Tuning an antibody against a bacterial DUF1330 protein

The target is a bacterial DUF1330 domain-containing protein: MNGIELDPKRVLVAESQVPSGKPVTMINLVQFNDHAQYGDTFEKPCSGMEAYLQRYAPIFNEVAALEQIEGIEIVYLGNVASTILGTIDPIWDAVALVRYPTFKAFRKIIESPLYRERAEKHRKAALKAWEFIATYQP

The starting antibody Fv has a heavy chain (HC) and a light chain (LC), each numbered sequentially: VH: DVQLQESGPSLVKPSQTLSLTCSVTGDSISNGAWSWIRKFPGNRLEYMGYVFPTGVTVYNPSLKSRISITRDTSKNQYYLDLNSVTTEDTATYYCANYNLEYWGQGTLVTVSA VL: DIVLTQSPATLSVTPGNSVSLSCRASQSIFLFLHWYQQKSHESPRLLIKYAKTLESGIPSRFSGSGSGTDFTLSINSVETEDFGMYFCQQTVILHWTFGGGTKLEIK

Co-folded model of the target and the binder:
Amino acid sequence: MNGIELDPKRVLVAESQVPSGKPVTMINLVQFNDHAQYGDTFEKPCSGMEAYLQRYAPIFNEVAALEQIEGIEIVYLGNVASTILGTIDPIWDAVALVRYPTFKAFRKIIESPLYRERAEKHRKAALKAWEFIATYQP
Amino acid sequence: DVQLQESGPSLVKPSQTLSLTCSVTGDSISNGAWSWIRKFPGNRLEYMGYVFPTGVTVYNPSLKSRISITRDTSKNQYYLDLNSVTTEDTATYYCANYNLEYWGQGTLVTVSA
Amino acid sequence: DIVLTQSPATLSVTPGNSVSLSCRASQSIFLFLHWYQQKSHESPRLLIKYAKTLESGIPSRFSGSGSGTDFTLSINSVETEDFGMYFCQQTVILHWTFGGGTKLEIK
Repeated sequence: MNGIELDPKRVLVAESQVPSGKPVTMINLVQFNDHAQYGDTFEKPCSGMEAYLQRYAPIFNEVAALEQIEGIEIVYLGNVASTILGTIDPIWDAVALVRYPTFKAFRKIIESPLYRERAEKHRKAALKAWEFIATYQP
Repeated sequence: DVQLQESGPSLVKPSQTLSLTCSVTGDSISNGAWSWIRKFPGNRLEYMGYVFPTGVTVYNPSLKSRISITRDTSKNQYYLDLNSVTTEDTATYYCANYNLEYWGQGTLVTVSA
Repeated sequence: DIVLTQSPATLSVTPGNSVSLSCRASQSIFLFLHWYQQKSHESPRLLIKYAKTLESGIPSRFSGSGSGTDFTLSINSVETEDFGMYFCQQTVILHWTFGGGTKLEIK
């Protein structure tokens, strides 16, 4: 398995650890596969980055619109130039800070049948590694 | 492969509703997301909005009070309605798929008394 | 809104020479930048998606580079069929916008 699956129990624990009804900012550290890892599903070959940007992201946007989630903001996007201190594996490619209006809004997206059936496979195929951290402003 | 064609009136009076049809061949509109774009005199392009496979829509905030994008999957068509037009809505209107790989030929709509 | 600034507004070139067209974003858009060509009396045509990925059927003399805020479309050995307008577009999750365009014309 090339991506890290979201554990529903850990998601619920994370929700209990953030202020209810207030914005949360998700820190995403990602490393892309060179080639998207679809296994035996006969998806057209592409790079991991192509799978993420061209296949996963549109479906994520559709789910957000379907669930009527407004106020999702990209606070920061960056290419990783160097890891000055930390682990030597994974070697991260990019950082995205994405703010959701509430943790519940994030849950509505990832728990959507459309997300689970159509989006999640592309994320798993695209990513070699993923660190996903919930934060809030005190 | 995929072909898109706009149709509708070329002249609309101020305060009326501009209504356009995009006919799609070579793919089912249920399988992807579809969009409307316009190009003003002076070469400025504006993304107007799109409709997803589930029928949910996303609109440019500047148009949100006036725009409606709908579809008829049985006819493989989707539609643009722009209410309360002014001369500033004079533009060439394009339909296209979500990631703008396939475009219609464009239709010039003039808003004039 | 994210503003995309294209420069130069007009670029004159003799066929056979190479050119570079600039698109600069008002804030980081990572790789969410796409390039289009529009010739006179034609619809726009997608050339490059996600800053660097060449669209199927586009000649290899076209290439894209950059990330973050500064992006470049390069045309190696311009051909007479390449003259026209070039637009960049960003597709960040919030609001999609286009640049003002660069006109590529024969010198």

All structures and binding outcomes here are computed predictions, not assay results.

The first trial changes HC phenylalanine 52 to arginine and LC tyrosine 50 to arginine. In the starting design, our initial reference, the phenylalanine in CDR-H2 lies against target Asn61 and Glu62, while the tyrosine in CDR-L2 touches target Leu53 and Gln54 and hydrogen-bonds to the Leu53 backbone. If we make these mutations, do we lose affinity? Yes, predicted affinity falls sharply. No reliable complex emerges, perhaps because flexible, charged side chains poorly replace rings resting on a helix.

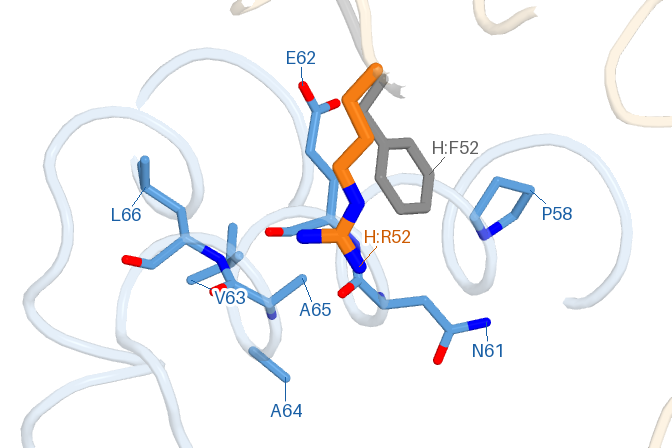
HC phenylalanine 52 to arginine is overlaid on the reference pose near target Asn61 and Glu62, with the old side chain gray, the new one orange and the target blue. Dashes in these pictures mark polar contacts in a single prediction; some don't hold up in repeat predictions, and the text doesn't count them.

At the same two contacts, does changing HC phenylalanine 52 to leucine, again with LC tyrosine 50 to arginine, favour binding or disfavour it? It strongly disfavours it in the prediction, and the binding mode is uncertain. Keeping HC position 52 hydrophobic does not rescue the pair, though either mutation could be responsible.

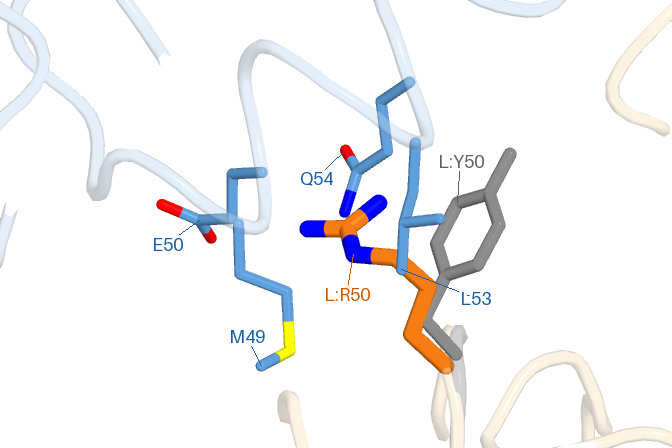
LC tyrosine 50 to arginine is overlaid on the reference pose near target Leu53 and Gln54.

HC Val56 in CDR-H2 touches target Ala65 and Leu66. How would you describe the impact of changing HC valine 56 to tyrosine, along with LC tyrosine 50 to leucine beside target Leu53? Negative, the prediction suggests. The variant has no dependable placement. Leucine cannot supply the tyrosine's hydrogen bond, and a ring may be too bulky at HC position 56.

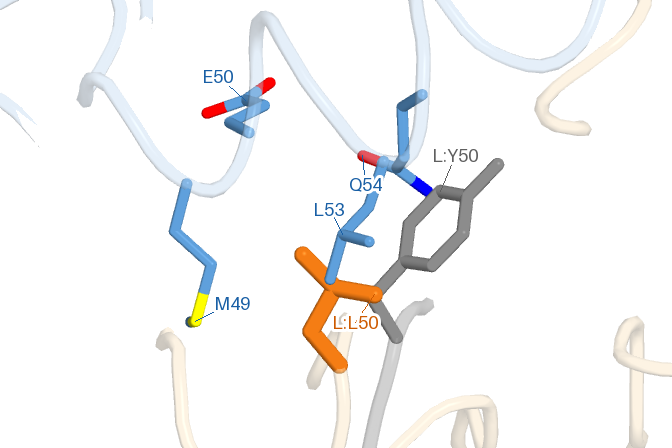
LC tyrosine 50 to leucine is shown beside target Leu53 and Gln54.

The next trial changes HC phenylalanine 52 to asparagine and HC proline 53 to tyrosine, replacing neighbours that both touch target Glu62. Which binds more tightly, this variant or the reference? The reference, by a wide predicted margin. The variant's pose is unresolved; losing both the phenyl ring and proline's rigidity may unsettle CDR-H2.

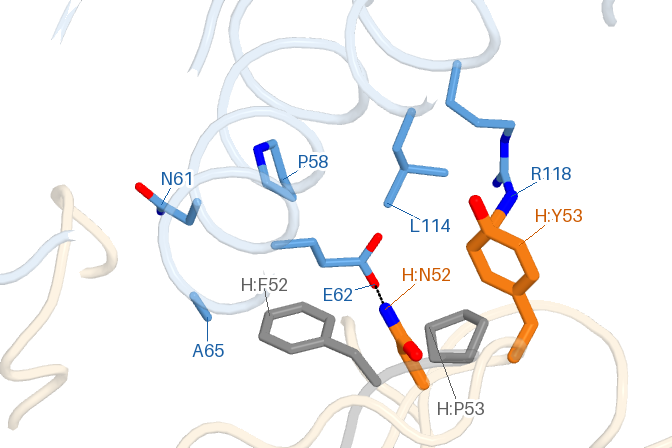
HC phenylalanine 52 to asparagine and proline 53 to tyrosine appear near target Asn61, Glu62 and Arg118.

HC Tyr98 in CDR-H3 rests on target Pro58, along the helix from the LC Tyr50 site. Does changing HC tyrosine 98 to arginine and LC tyrosine 50 to tryptophan enhance affinity? No, computed affinity is greatly diminished, and no convincing pose is found. Aromatic rings stack well on proline, so arginine may give up a useful contact.

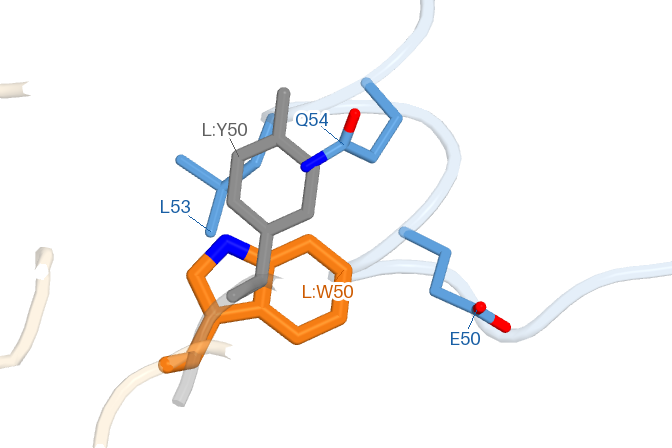
LC tyrosine 50 to tryptophan is shown with target Glu50, Leu53 and Gln54.

What happens to binding if LC tyrosine 50 to tryptophan, beside target Leu53, comes instead with HC proline 53 to glycine, beside target Glu62? It is predicted to drop steeply, again without a clear pose. Glycine may loosen the loop, or tryptophan may fit poorly. The starting design remains the reference.

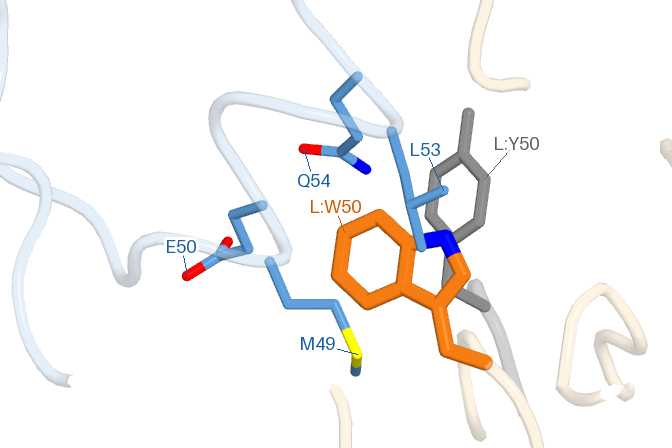
LC tyrosine 50 to tryptophan appears among target Met49, Glu50, Leu53 and Gln54.

Now take HC phenylalanine 52 to tyrosine, at target Asn61 and Glu62, and HC valine 56 to isoleucine, at target Ala65 and Leu66. If we make both, do we lose affinity? No, we are predicted to gain it, and this variant becomes the reference. HC Tyr52 touches target Glu62, and HC Ile56 keeps both of valine's partners.

The pose also shifts. LC Phe30 trades target Asn79 for Ile74 and Tyr76, and LC Leu31 reaches target Leu77. The salt bridge from HC Lys64 to target Glu70 disappears, as does the hydrogen bond from LC Ser28 to the target Leu77 backbone. Better hydrophobic packing plausibly outweighs these losses, though neither mutation can be credited alone.

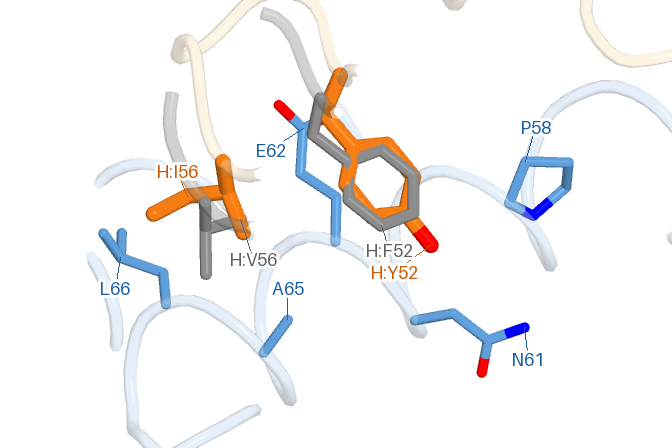
HC phenylalanine 52 to tyrosine and valine 56 to isoleucine are shown with target Glu62, Ala65 and Leu66.

HC Asn99 in CDR-H3 only grazes target Gln54, and LC Leu31 in CDR-L1 sits on target Leu77. Does changing HC asparagine 99 to phenylalanine and LC leucine 31 to phenylalanine favour binding or disfavour it? It strongly favours modelled binding, and both mutations join the reference. HC Phe99 covers target Gln54 and Pro58, while LC Phe31 spans target Leu53 and Leu77. The rings probably bury more nonpolar surface, offsetting a lost salt bridge between LC Lys49 and target Glu50.

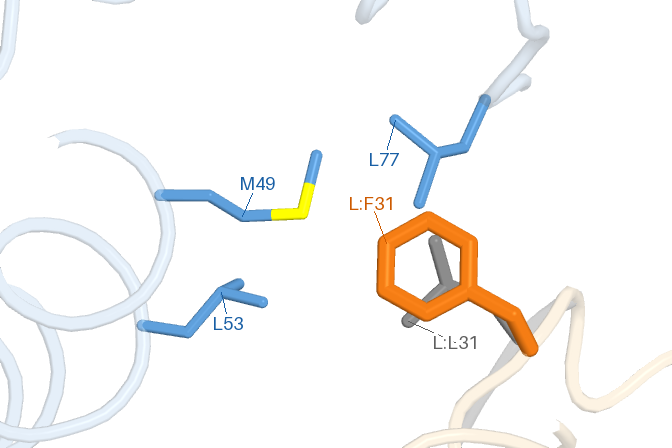
LC leucine 31 to phenylalanine is shown with target Met49, Leu53 and Leu77.

HC Thr54 in CDR-H2 holds target Glu62 through packing and through backbone and side-chain hydrogen bonds. LC Phe32 in CDR-L1 nestles among target Leu53, Ile74 and Leu77. How would you describe the impact of HC threonine 54 to lysine with LC phenylalanine 32 to leucine? Very negative, by prediction, with no trustworthy pose. Despite its complementary charge, lysine may miss threonine's short-range hydrogen bonding, and leucine may underfill the hydrophobic patch.

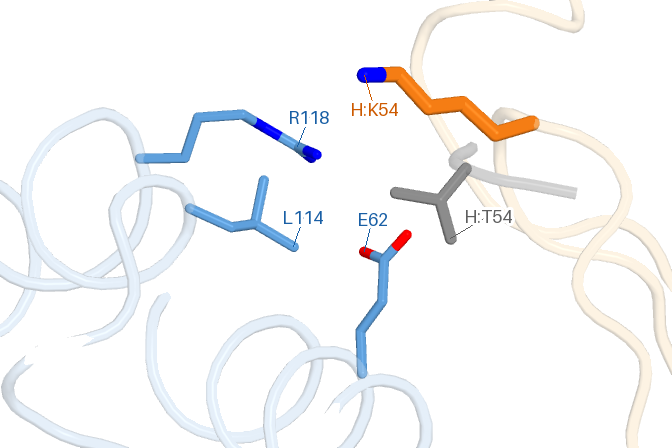
HC threonine 54 to lysine is overlaid on the reference pose near target Glu62 and Arg118.

HC Tyr52 leans on target Glu62, whereas HC Glu101 in CDR-H3 hardly reaches target Gln54. After changing HC tyrosine 52 to isoleucine and HC glutamate 101 to asparagine, which binds more tightly, variant or reference? The reference is expected to, by far. The variant cannot be placed reliably, but a branched side chain may be a poor substitute for the flat ring.

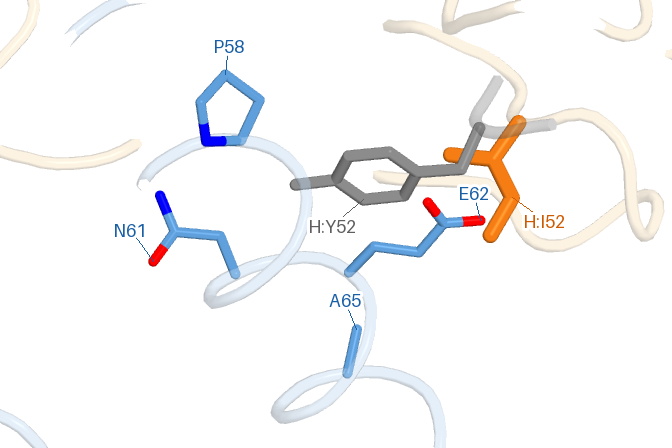
HC tyrosine 52 to isoleucine is overlaid on the reference pose near target Asn61 and Glu62.

Consider HC threonine 54 to serine, at target Glu62, with HC tyrosine 98 to serine, at target Pro58. Does this variant show enhanced affinity? No, predicted affinity is diminished. HC Ser54 preserves the hydrogen bonds and packing, but HC Ser98 makes no lasting contact, so the missing ring is the likelier cause.

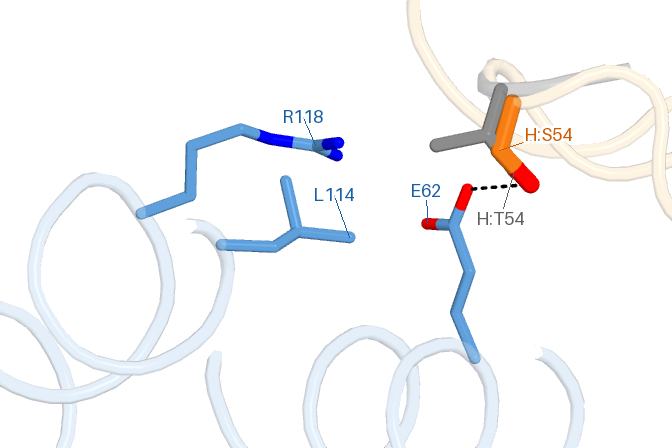
HC threonine 54 to serine is shown with target Glu62, Leu114 and Arg118.

LC Phe31 bridges target Leu53 and Leu77, while LC Val92 in CDR-L3 just brushes target Ile74. What happens to binding with LC phenylalanine 31 to isoleucine and LC valine 92 to tyrosine? It is predicted to fall a long way. LC Ile31 loses target Leu53, yet LC Tyr92 packs against target Ile74 and hydrogen-bonds to its backbone, and HC Pro53 and Ile56 gain contact with target Glu62 and Ala65, respectively. The broken bridge may matter, but the contacts do not explain so large a loss.

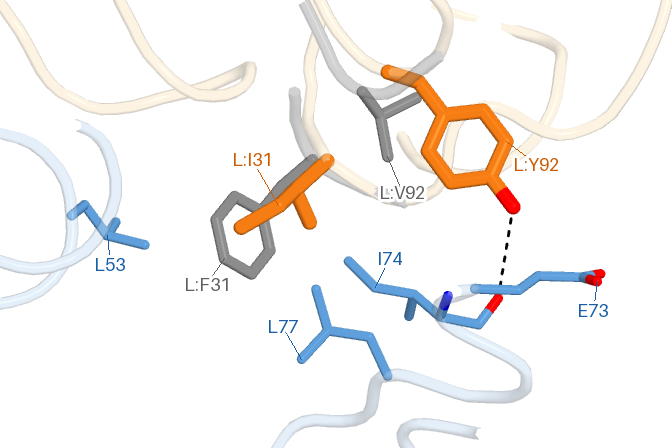
LC phenylalanine 31 to isoleucine and valine 92 to tyrosine appear with target Leu53, Ile74 and Leu77.

LC Phe30 in CDR-L1 lies across Ile74, Tyr76 and Leu77 on a target strand. If we change LC phenylalanine 30 to leucine, and HC tyrosine 52 to lysine beside target Glu62, do we lose affinity? Yes, computed affinity falls heavily, leaving the pose in doubt. Any attraction between lysine and glutamate seems insufficient to replace the rings' packing.

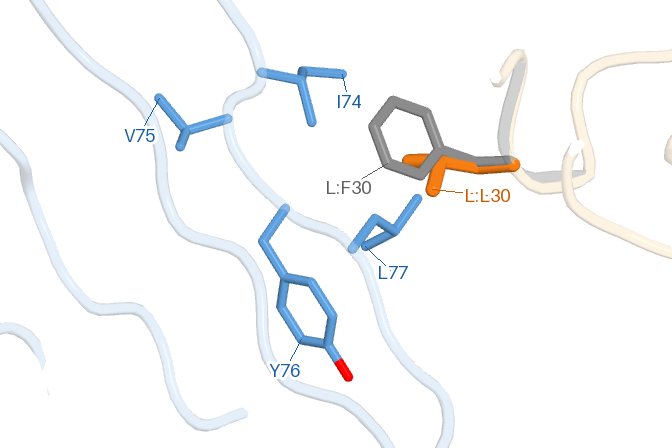
LC phenylalanine 30 to leucine is overlaid on the reference pose near target Ile74, Tyr76 and Leu77.

In the reference, HC Pro53 only skims target Glu62 and Arg118, as HC Glu101 does target Gln54. Does changing HC proline 53 to tyrosine and HC glutamate 101 to tyrosine favour binding or disfavour it? It greatly disfavours predicted binding, and no firm pose results. Such faint contacts cannot explain this; the original residues may support their loops' shapes.

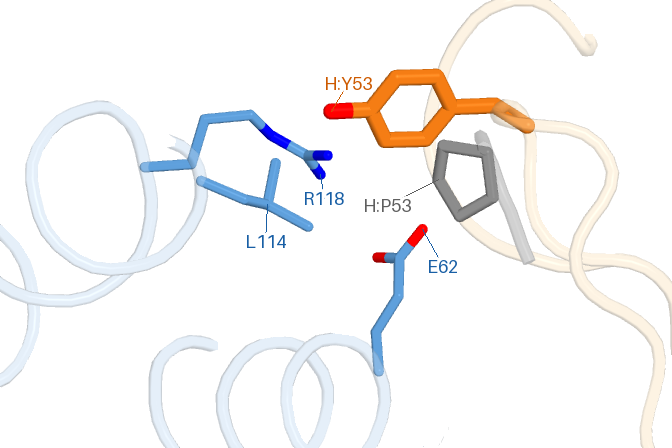
HC proline 53 to tyrosine is overlaid on the reference pose near target Glu62, Leu114 and Arg118.

How would you describe the impact of HC tyrosine 52 to histidine and HC tyrosine 98 to asparagine, replacing the rings on target Glu62 and Pro58? Strongly negative, the prediction indicates. The complex is poorly defined, possibly because smaller, more polar side chains cover the helix less well.

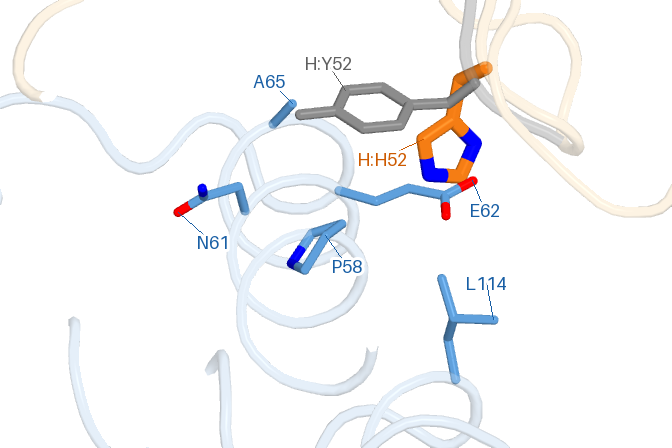
HC tyrosine 52 to histidine is overlaid on the reference pose near target Pro58, Asn61 and Glu62.

The best design carries HC Tyr52, Ile56 and Phe99 with LC Phe31, has a confidently modelled interface, and is predicted to bind far better than the start: VH: DVQLQESGPSLVKPSQTLSLTCSVTGDSISNGAWSWIRKFPGNRLEYMGYVYPTGITVYNPSLKSRISITRDTSKNQYYLDLNSVTTEDTATYYCANYFLEYWGQGTLVTVSA VL: DIVLTQSPATLSVTPGNSVSLSCRASQSIFFFLHWYQQKSHESPRLLIKYAKTLESGIPSRFSGSGSGTDFTLSINSVETEDFGMYFCQQTVILHWTFGGGTKLEIK

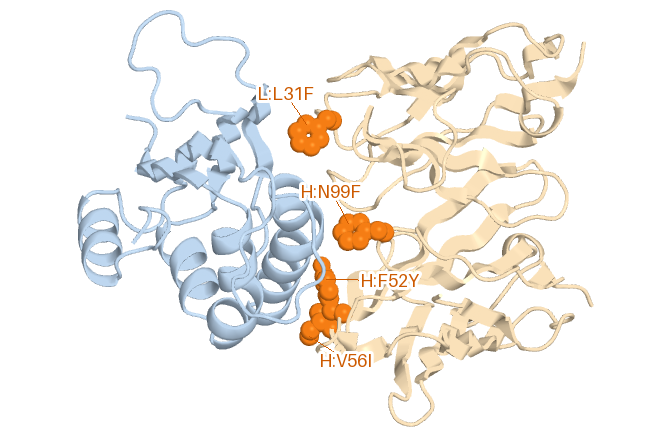
The final complex shows the target in pale blue and the binder in pale orange, with mutated side chains as orange spheres.

The predictions favour broad aromatic coverage of this target. LC Phe30, Phe31 and Phe32 cover the hydrophobic patch of target Leu53, Ile74, Tyr76 and Leu77. HC Tyr98 and Phe99 meet target Pro58, and LC Tyr50 lies on target Leu53 and Gln54. Target Glu62 appears best served by a tyrosine or phenylalanine at HC position 52 and a small hydroxyl side chain at HC position 54, while a branched hydrophobic residue at HC position 56 suits target Leu66.

The predictions discourage trading these rings for charged or smaller residues, replacing LC Tyr50 even with tryptophan, or treating lightly engaged positions such as HC Pro53, HC Glu101 and LC Val92 as free space for bulk. Because the mutations come in pairs, each single-position preference remains an inference.